# Fitting a minibinder to an ester cyclase

How does a small helical protein hold a surface where greasy side chains, charges and exposed backbone lie side by side? Covering the greasy patches releases water, but every polar group buried along with them needs a new partner. That was the problem at this site on an ester cyclase from Dehalococcoidia.

The target sequence: MSLEENKKLVADFFNAMKVADLETLDKITTDDFAFKPMIGEGGLKKEAFMKMIGGVLGAFSDHTNRIDDIVAEGDKVSVRMTVTGVHTGQWGKFAPTGKSFKIAECFFLRIENGRIAEYMGIKDALGQYQQLGILPPNDEIG

The starting minibinder, 65 residues long: MRELSEEEIKELAVEYVVDQYPDQIDPDDDEDNDIAKEIAEFMLSLNPFTFILLLQLFKQEEEEQ

Structure prediction before any mutation:
Amino acid sequence: MSLEENKKLVADFFNAMKVADLETLDKITTDDFAFKPMIGEGGLKKEAFMKMIGGVLGAFSDHTNRIDDIVAEGDKVSVRMTVTGVHTGQWGKFAPTGKSFKIAECFFLRIENGRIAEYMGIKDALGQYQQLGILPPNDEIG
Amino acid sequence: MRELSEEEIKELAVEYVVDQYPDQIDPDDDEDNDIAKEIAEFMLSLNPFTFILLLQLFKQEEEEQ
């Protein structure tokens, strides 16, 4: 499978996540797909991952996920992304704040037989919660 | 802010997930409860500092209600 085909598959994965297209996500991930932590063993299995993705549906509008860099080698693809959104809907217990966020995210993905088998990464979660006003700014944490 | 024990953090993390995924997690369904535990453990692994801080504020808010 070509490196360009792997990059295309990863782009399709992030597009499907952006709109919570769970049918597409199921088709392009392996049966043993895992969303892995950066450190340690285990991970979030496909069913739990799908519920987590479905759970944010409707919470954010103007959602974008721009791929800023993408590199493929062997069975691995790495991406650097800029992600934005506006908190206009209910997000669990968080009533809409009307605030926007803009954060960086970085991911490594492993491709197996034309489907995504592993998804691992880091996002600026603290920055996201702070920009939305859910967590206090750095000078108020301590 | 109160310091939370490891056990309190784990319990609060599951409670947080159930509250945050009301359309995805049925608290009366045993499989969904196991999924909530899986998500909670994952969030504690992914961003432990940020998530623990969020749980502490979540706990403080509950005590003030």

Every structure and every shift in binding came from computation, with nothing measured. Each candidate was compared with the working design, meaning the best so far. Substituted residues always belong to the binder, and the residues they touch to the target.

## The first two helices and their connecting loop

The first candidate changed Gln20 to Ile and Ile39 to Met. Gln20, in helix 1, hydrogen-bonded to the backbone of target Trp91 and Lys93, while Ile39, in helix 2, rested on Leu44. Predicted stability hardly moved, and the starting design stayed. Ile20 lost those bonds, but binder Asp19 picked up the Lys93 backbone and Met39 reached Ala48, Lys51 and Met52, so gains may have offset losses.

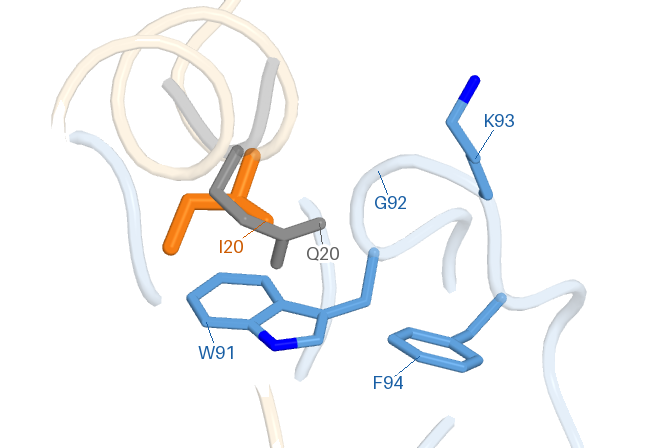
Gln20 to Ile beside target Trp91 through Phe94, with the old side chain gray, the new orange and the target blue. Only one of the repeated predictions is pictured each time, with dashes for its possible hydrogen bonds; the discussion ignores those that don't recur across predictions.

Next came Ile25 to Leu, at a loop position grazing target Lys51, and Glu38 to Lys, where the glutamate lay against Leu44, Lys45 and Ala48 and bonded to the Lys45 backbone. The pair was computed to be unfavorable. Leu25 remained peripheral, and Lys38 only brushed Leu44. Lysine cannot accept a hydrogen bond as a carboxylate does, which probably mattered.

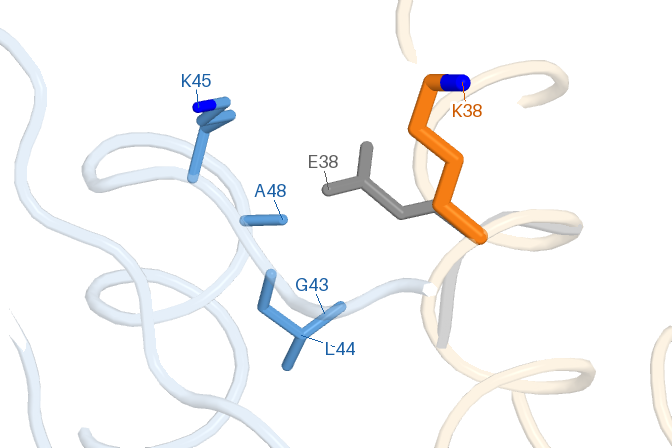
Glu38 to Lys with target Leu44, Lys45 and Ala48.

Within helix 2, Ile35 to Val shortened a side chain touching target Glu47, Ala48 and Lys51, and Leu46 to Asp replaced one that skimmed Gly121. This was expected neither to help nor to hurt, and was set aside. Val35 gave up Glu47 and Asp46 made only glancing contacts, suggesting that little of value was exchanged.

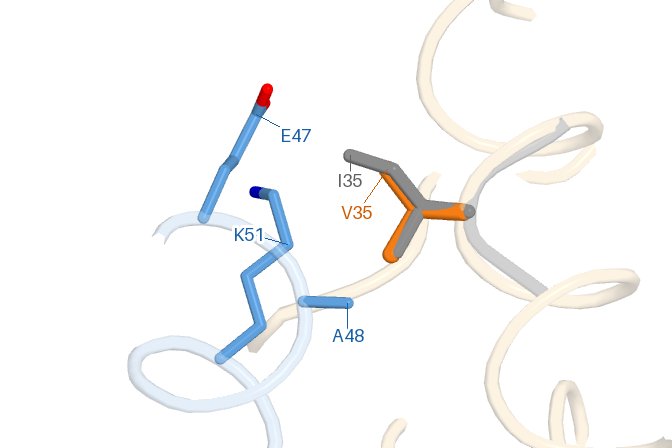
Ile35 to Val with target Glu47, Ala48 and Lys51.

Tyr21, in the loop, lay on target Met52 and Gly55. Changing Tyr21 to Phe, together with the backbone-bonding Glu38 to Ile, was predicted to destabilize the complex greatly. Phe21 kept its partners and added Val56, whereas Ile38 lost the Lys45 bond and binder Ile39 slipped off Leu44. The damage seemed likelier to lie in helix 2.

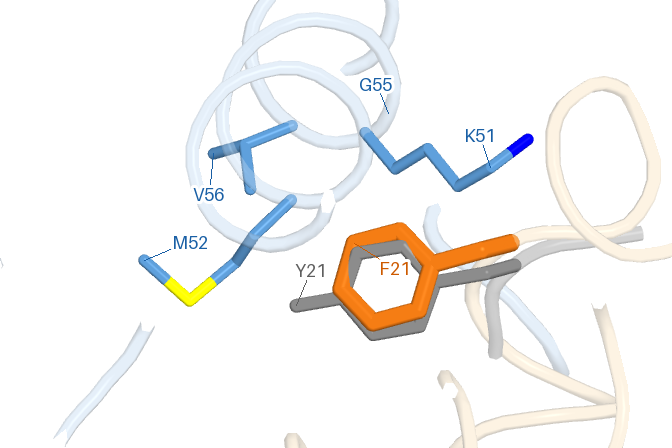
Tyr21 to Phe with target Met52, Gly55 and Val56.

Another candidate revisited the ring on Met52 with Tyr21 to His, adding Leu53 to Met where helix 3 met target Leu135 and Ile141. These substitutions were expected to hurt. Both residues kept their partners, and His21 even bonded to the Met52 backbone. Nearby losses, including binder Gln20's bond to Lys93, may have outweighed that gain.

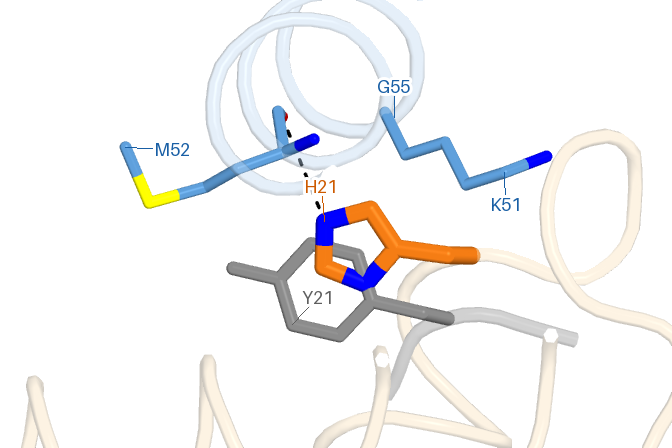
Tyr21 to His with target Lys51, Met52 and Gly55.

Around target Lys51 came Gln24 to Glu, Ile25 to Val, Asp32 to Glu and Ile35 to Phe. Gln24 bonded to that lysine through its own backbone, Ile25 grazed it, Asp32 formed a salt bridge and Ile35 leaned on it. The computed effect was strongly unfavorable. Most contacts survived, but Glu32 lost the bridge, perhaps because an extra methylene misplaced its charge.

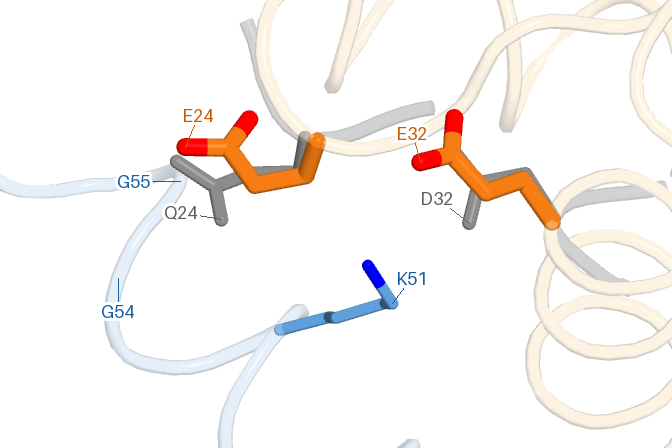
Gln24 to Glu and Asp32 to Glu with target Lys51, Gly54 and Gly55.

## The target's loops and strand

Gln20 to Phe, at the position bonding to target Trp91 and Lys93, came with Pro22 to Lys, Ile25 to Phe and Phe49 to Tyr. Pro22 lightly touched Gly92, as Ile25 did Lys51 and Phe49 did Leu126 and Ile141. The set was predicted to destabilize the complex. Phe20 met Val56, Trp91 and Gly92, and Phe25 settled on Lys51, but Lys22 and Tyr49 had no lasting partners. Added aromatic surface apparently could not repay the lost bonds and contacts.

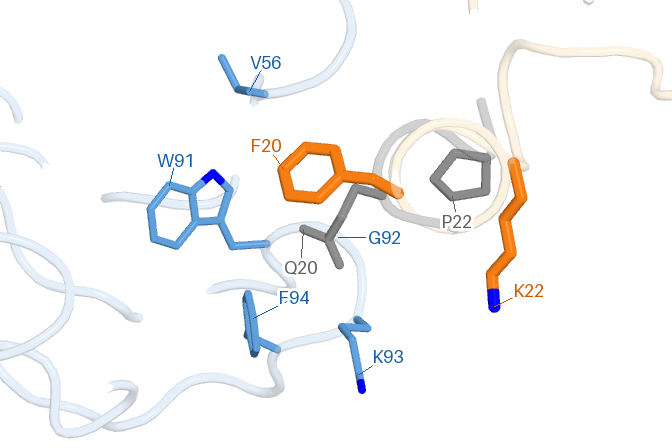
Gln20 to Phe and Pro22 to Lys with target Val56 and Trp91 through Phe94.

Binder Phe42 nestled among target Phe35, Lys36, Pro37, Gly43 and Leu44. Phe42 to Gln was combined with Asp19 to Glu near Lys93, Leu46 to Ile near Gly121, and Leu54 to Met on Tyr129 and Leu135. Together they were expected to hurt badly. The other three new residues gained contacts, but Gln42 retained only Leu44, plus a bond to the Phe35 backbone. Removing a well-enclosed ring was plausibly the main cost.

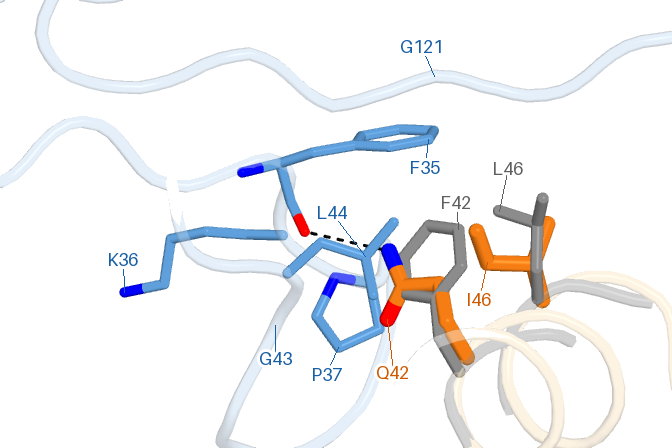
Phe42 to Gln and Leu46 to Ile with target Phe35, Pro37, Leu44 and Gly121.

Then came Tyr21 to Phe, Asp32 to Glu, Ser45 to Phe and Leu54 to His, whose original side chains touched target Met52, Lys51, Pro37 and Tyr129, respectively. A large destabilization was predicted. The binder could no longer be placed reliably, so there were no contacts to explain the result.

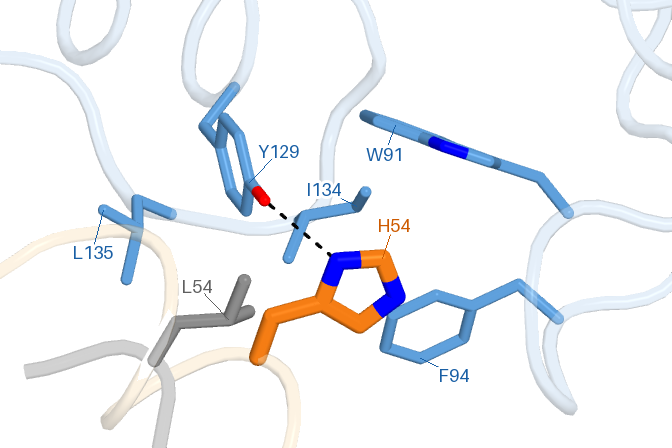
Leu54 to His with target Phe94, Tyr129 and Leu135.

Asp23 to Asn altered a loop residue with no regular partner, and Leu46 to Gln the one skimming target Gly121. This candidate was predicted to stabilize the complex and became the working design. Asn23 stayed free, while Gln46 hydrogen-bonded to the backbones of Met38 and Gly121. An amide can both donate and accept, and glutamine reaches farther than the aspartate tried earlier, which may explain the fit, although removing Asp23's charge could also have contributed. Meanwhile, binder Asp19 took over the Lys93 backbone bond from Gln20.

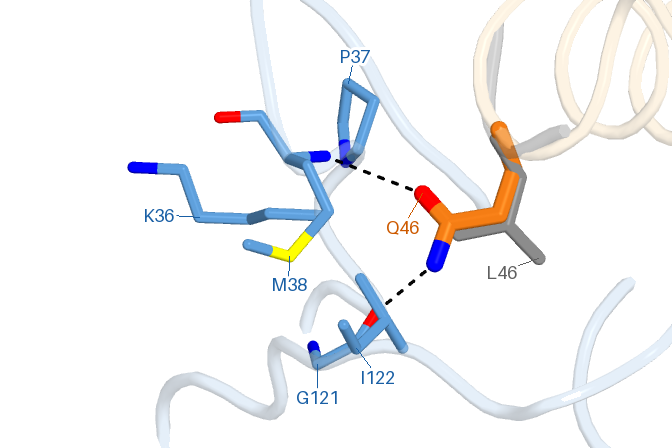
Leu46 to Gln with target Pro37, Met38 and Gly121.

In this design, Asn47 rested on target Ala125, and Phe49 on Leu126 and Ile141. Changing Asn47 to Gln and Phe49 to Tyr was computed to be unfavorable. Gln47 traded its contact for a bond to the Lys123 backbone, and Tyr49 again disengaged. Its hydroxyl may have suited that hydrocarbon patch poorly.

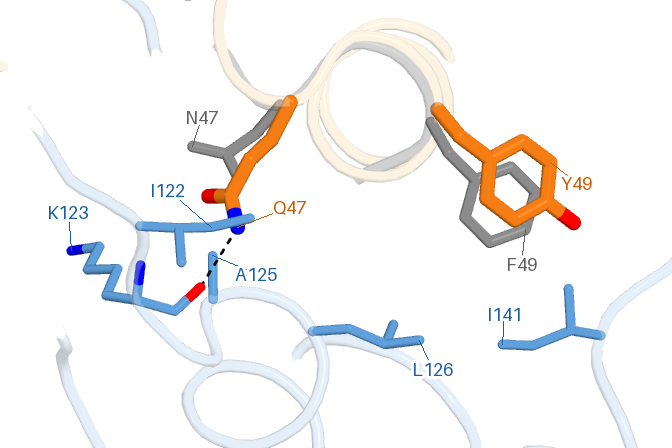
Asn47 to Gln and Phe49 to Tyr with target Lys123, Ala125, Leu126 and Ile141.

## Around the target's Trp91 loop

Asp19 to Thr replaced the partner of target Gly92 and Lys93, and Tyr21 to Met the ring lying on Met52, Gly55 and Trp91. The expectation was that they would hurt. Thr19 lost touch with the target and Met21 lay against Lys51 instead, so either substitution could have been responsible.

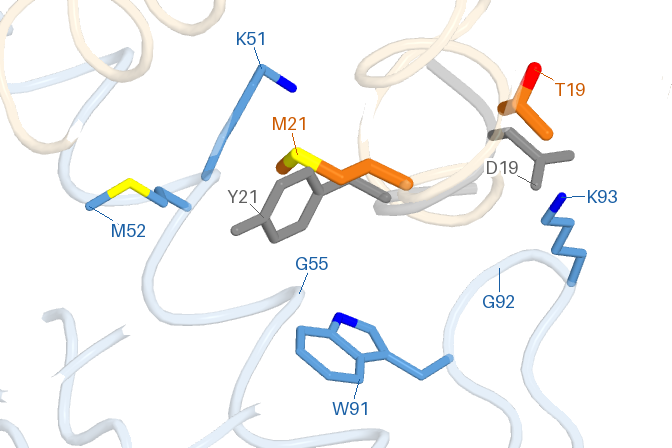
Tyr21 to Met and Asp19 to Thr with target Lys51, Met52, Trp91 and Lys93.

Gln20, now bonded to target Trp91, and Gln46, bonded to Met38 and Gly121, were replaced together: Gln20 to Ile and Gln46 to Leu. The prediction was a destabilized complex. Ile20 still touched Trp91, but neither side chain could hydrogen-bond, and Leu46 merely skimmed Gly121. Since Ile20 had appeared in a neutral candidate, position 46 was the likelier cause.

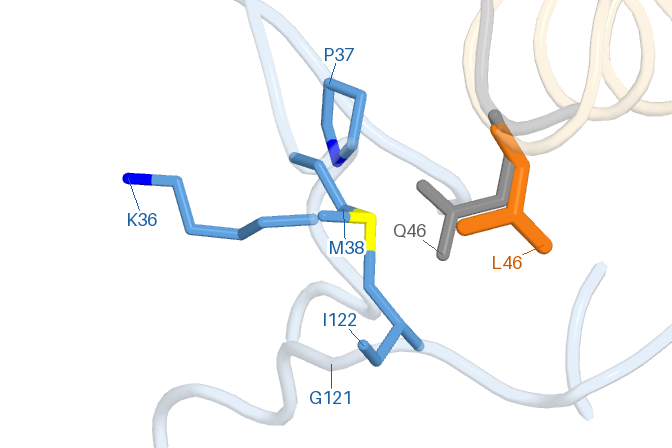
Gln46 to Leu with target Pro37, Met38 and Gly121.

Asp19 to Tyr and Gln20 to Trp put rings in place of the residues bonding to target Lys93 and Trp91. The combination was computed to be unfavorable. Trp20 lay against Trp91, Tyr19 scarcely reached Lys93, and both bonds vanished. Bulk again seemed a poor substitute for polar contacts here.

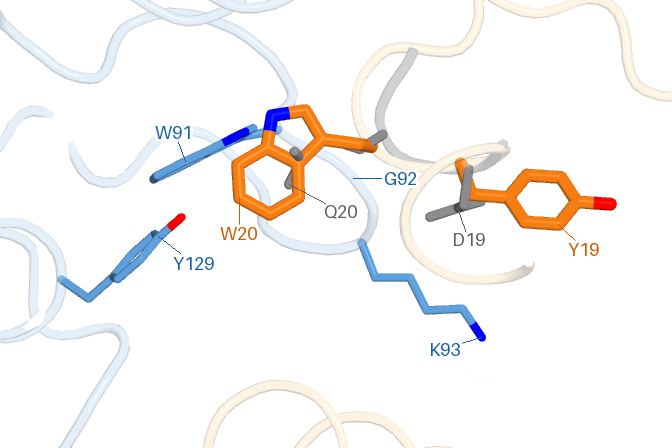
Gln20 to Trp and Asp19 to Tyr with target Trp91, Gly92 and Lys93.

Gln20 to Ile returned at the Trp91 contact, accompanied by Leu57 to Val, where helix 3 touched target Phe94, Ile134 and Leu135. Predicted binding was essentially unchanged, and the working design stood. Ile20 kept touching Trp91, while Val57 held only Phe94, suggesting some tolerance at both positions.

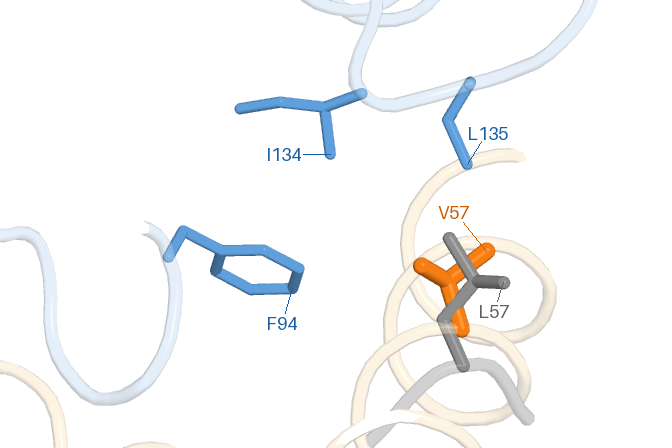
Leu57 to Val with target Phe94, Ile134 and Leu135.

## The target helix carrying Glu47 and Met52

Binder Glu31 sat close to the like charge of target Glu47, and Glu62 lay against Lys93. Changing Glu31 to His and Glu62 to Lys was expected to help, and both were carried forward. His31 rested on Glu47 and hydrogen-bonded to it, Lys62 had no stable partner, and binder Gln20 recovered its original backbone bonds. Turning repulsion into a bond was the probable benefit, though the substitutions were never separated.

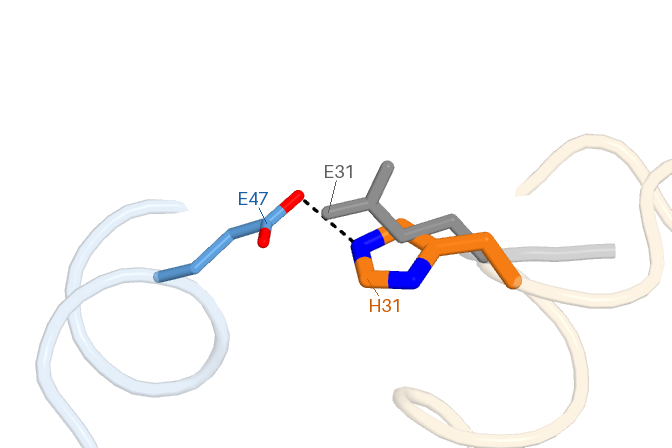
Glu31 to His with target Glu47.

Ala13 to Ser, at a position without steady contact, was joined by Ile39 to Met on target Leu44, Met43 to Phe at the fringe of Met52, and Ser45 to Gln on Pro37. Computed to be favorable, this became the working design. Ser13 remained unengaged and Gln45 kept Pro37, while Met39, still on Leu44, joined Phe43 against Met52. Covering that greasy methionine more fully may have supplied the gain.

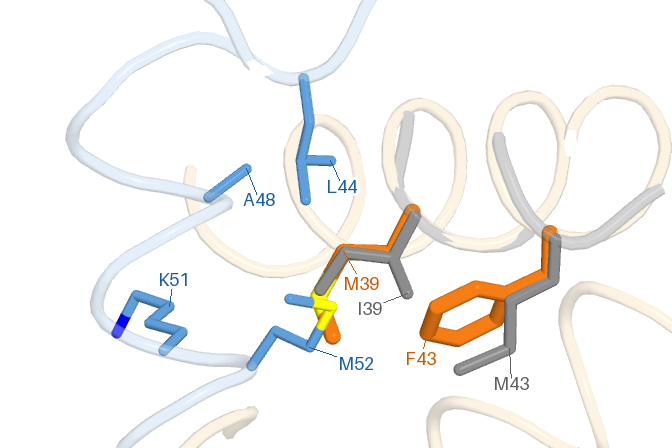
Ile39 to Met and Met43 to Phe with target Leu44 and Met52.

His31 to Asn and Phe43 to Ala changed the rings resting on target Glu47 and Met52. They were predicted to destabilize the complex. Asn31 kept the hydrogen bond without the close packing, and Ala43 fell short of the target, suggesting that surface coverage mattered at one or both positions.

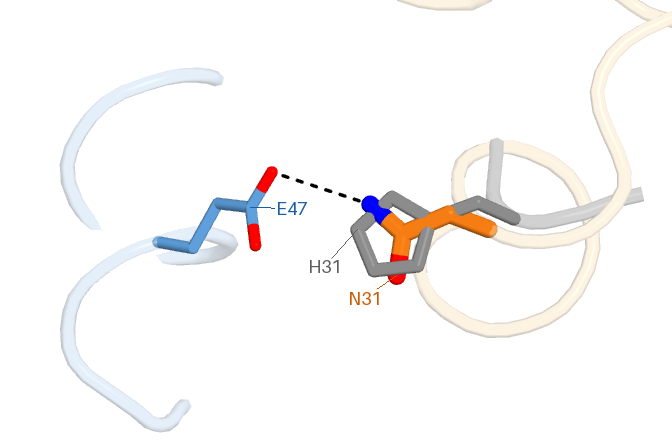
His31 to Asn with target Glu47.

## The whole interface

The best design carried Ala13 to Ser, Asp23 to Asn, Glu31 to His, Ile39 to Met, Met43 to Phe, Ser45 to Gln, Leu46 to Gln and Glu62 to Lys. Its complex was confidently modelled and predicted to be far more stable than the starting one.

Its sequence: MRELSEEEIKELSVEYVVDQYPNQIDPDDDHDNDIAKEMAEFFLQQNPFTFILLLQLFKQEKEEQ

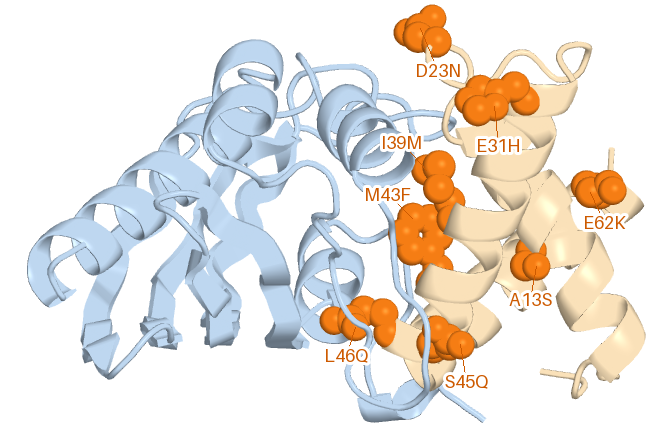
The final complex, with the target pale blue, the binder pale orange and the substituted side chains as orange spheres.

What did this target want? Because substitutions always came in groups, the lesson for each position remained an inference. The predictions favored aromatic and hydrophobic cover: binder Phe42 among target Phe35, Pro37 and Leu44; binder Tyr21, Met39 and Phe43 around Met52; and binder Phe49, Leu53 and Leu54 on the patch of Leu126, Tyr129, Leu135 and Ile141.

They also favored polar groups with suitable reach: binder Gln46 and Glu38 for exposed target backbone, Asp32 for Lys51, and His31 for Glu47. Gln20 suited the target's Trp91 loop, though isoleucine could be tolerated.

The predictions argued against an acid beside target Glu47, large rings at binder positions 19 and 20, tyrosine at 49, a longer acid at 32, and replacing Tyr21, Glu38 or Phe42. Overall, they favored covering the greasy patches while giving the neighboring polar groups well-placed partners.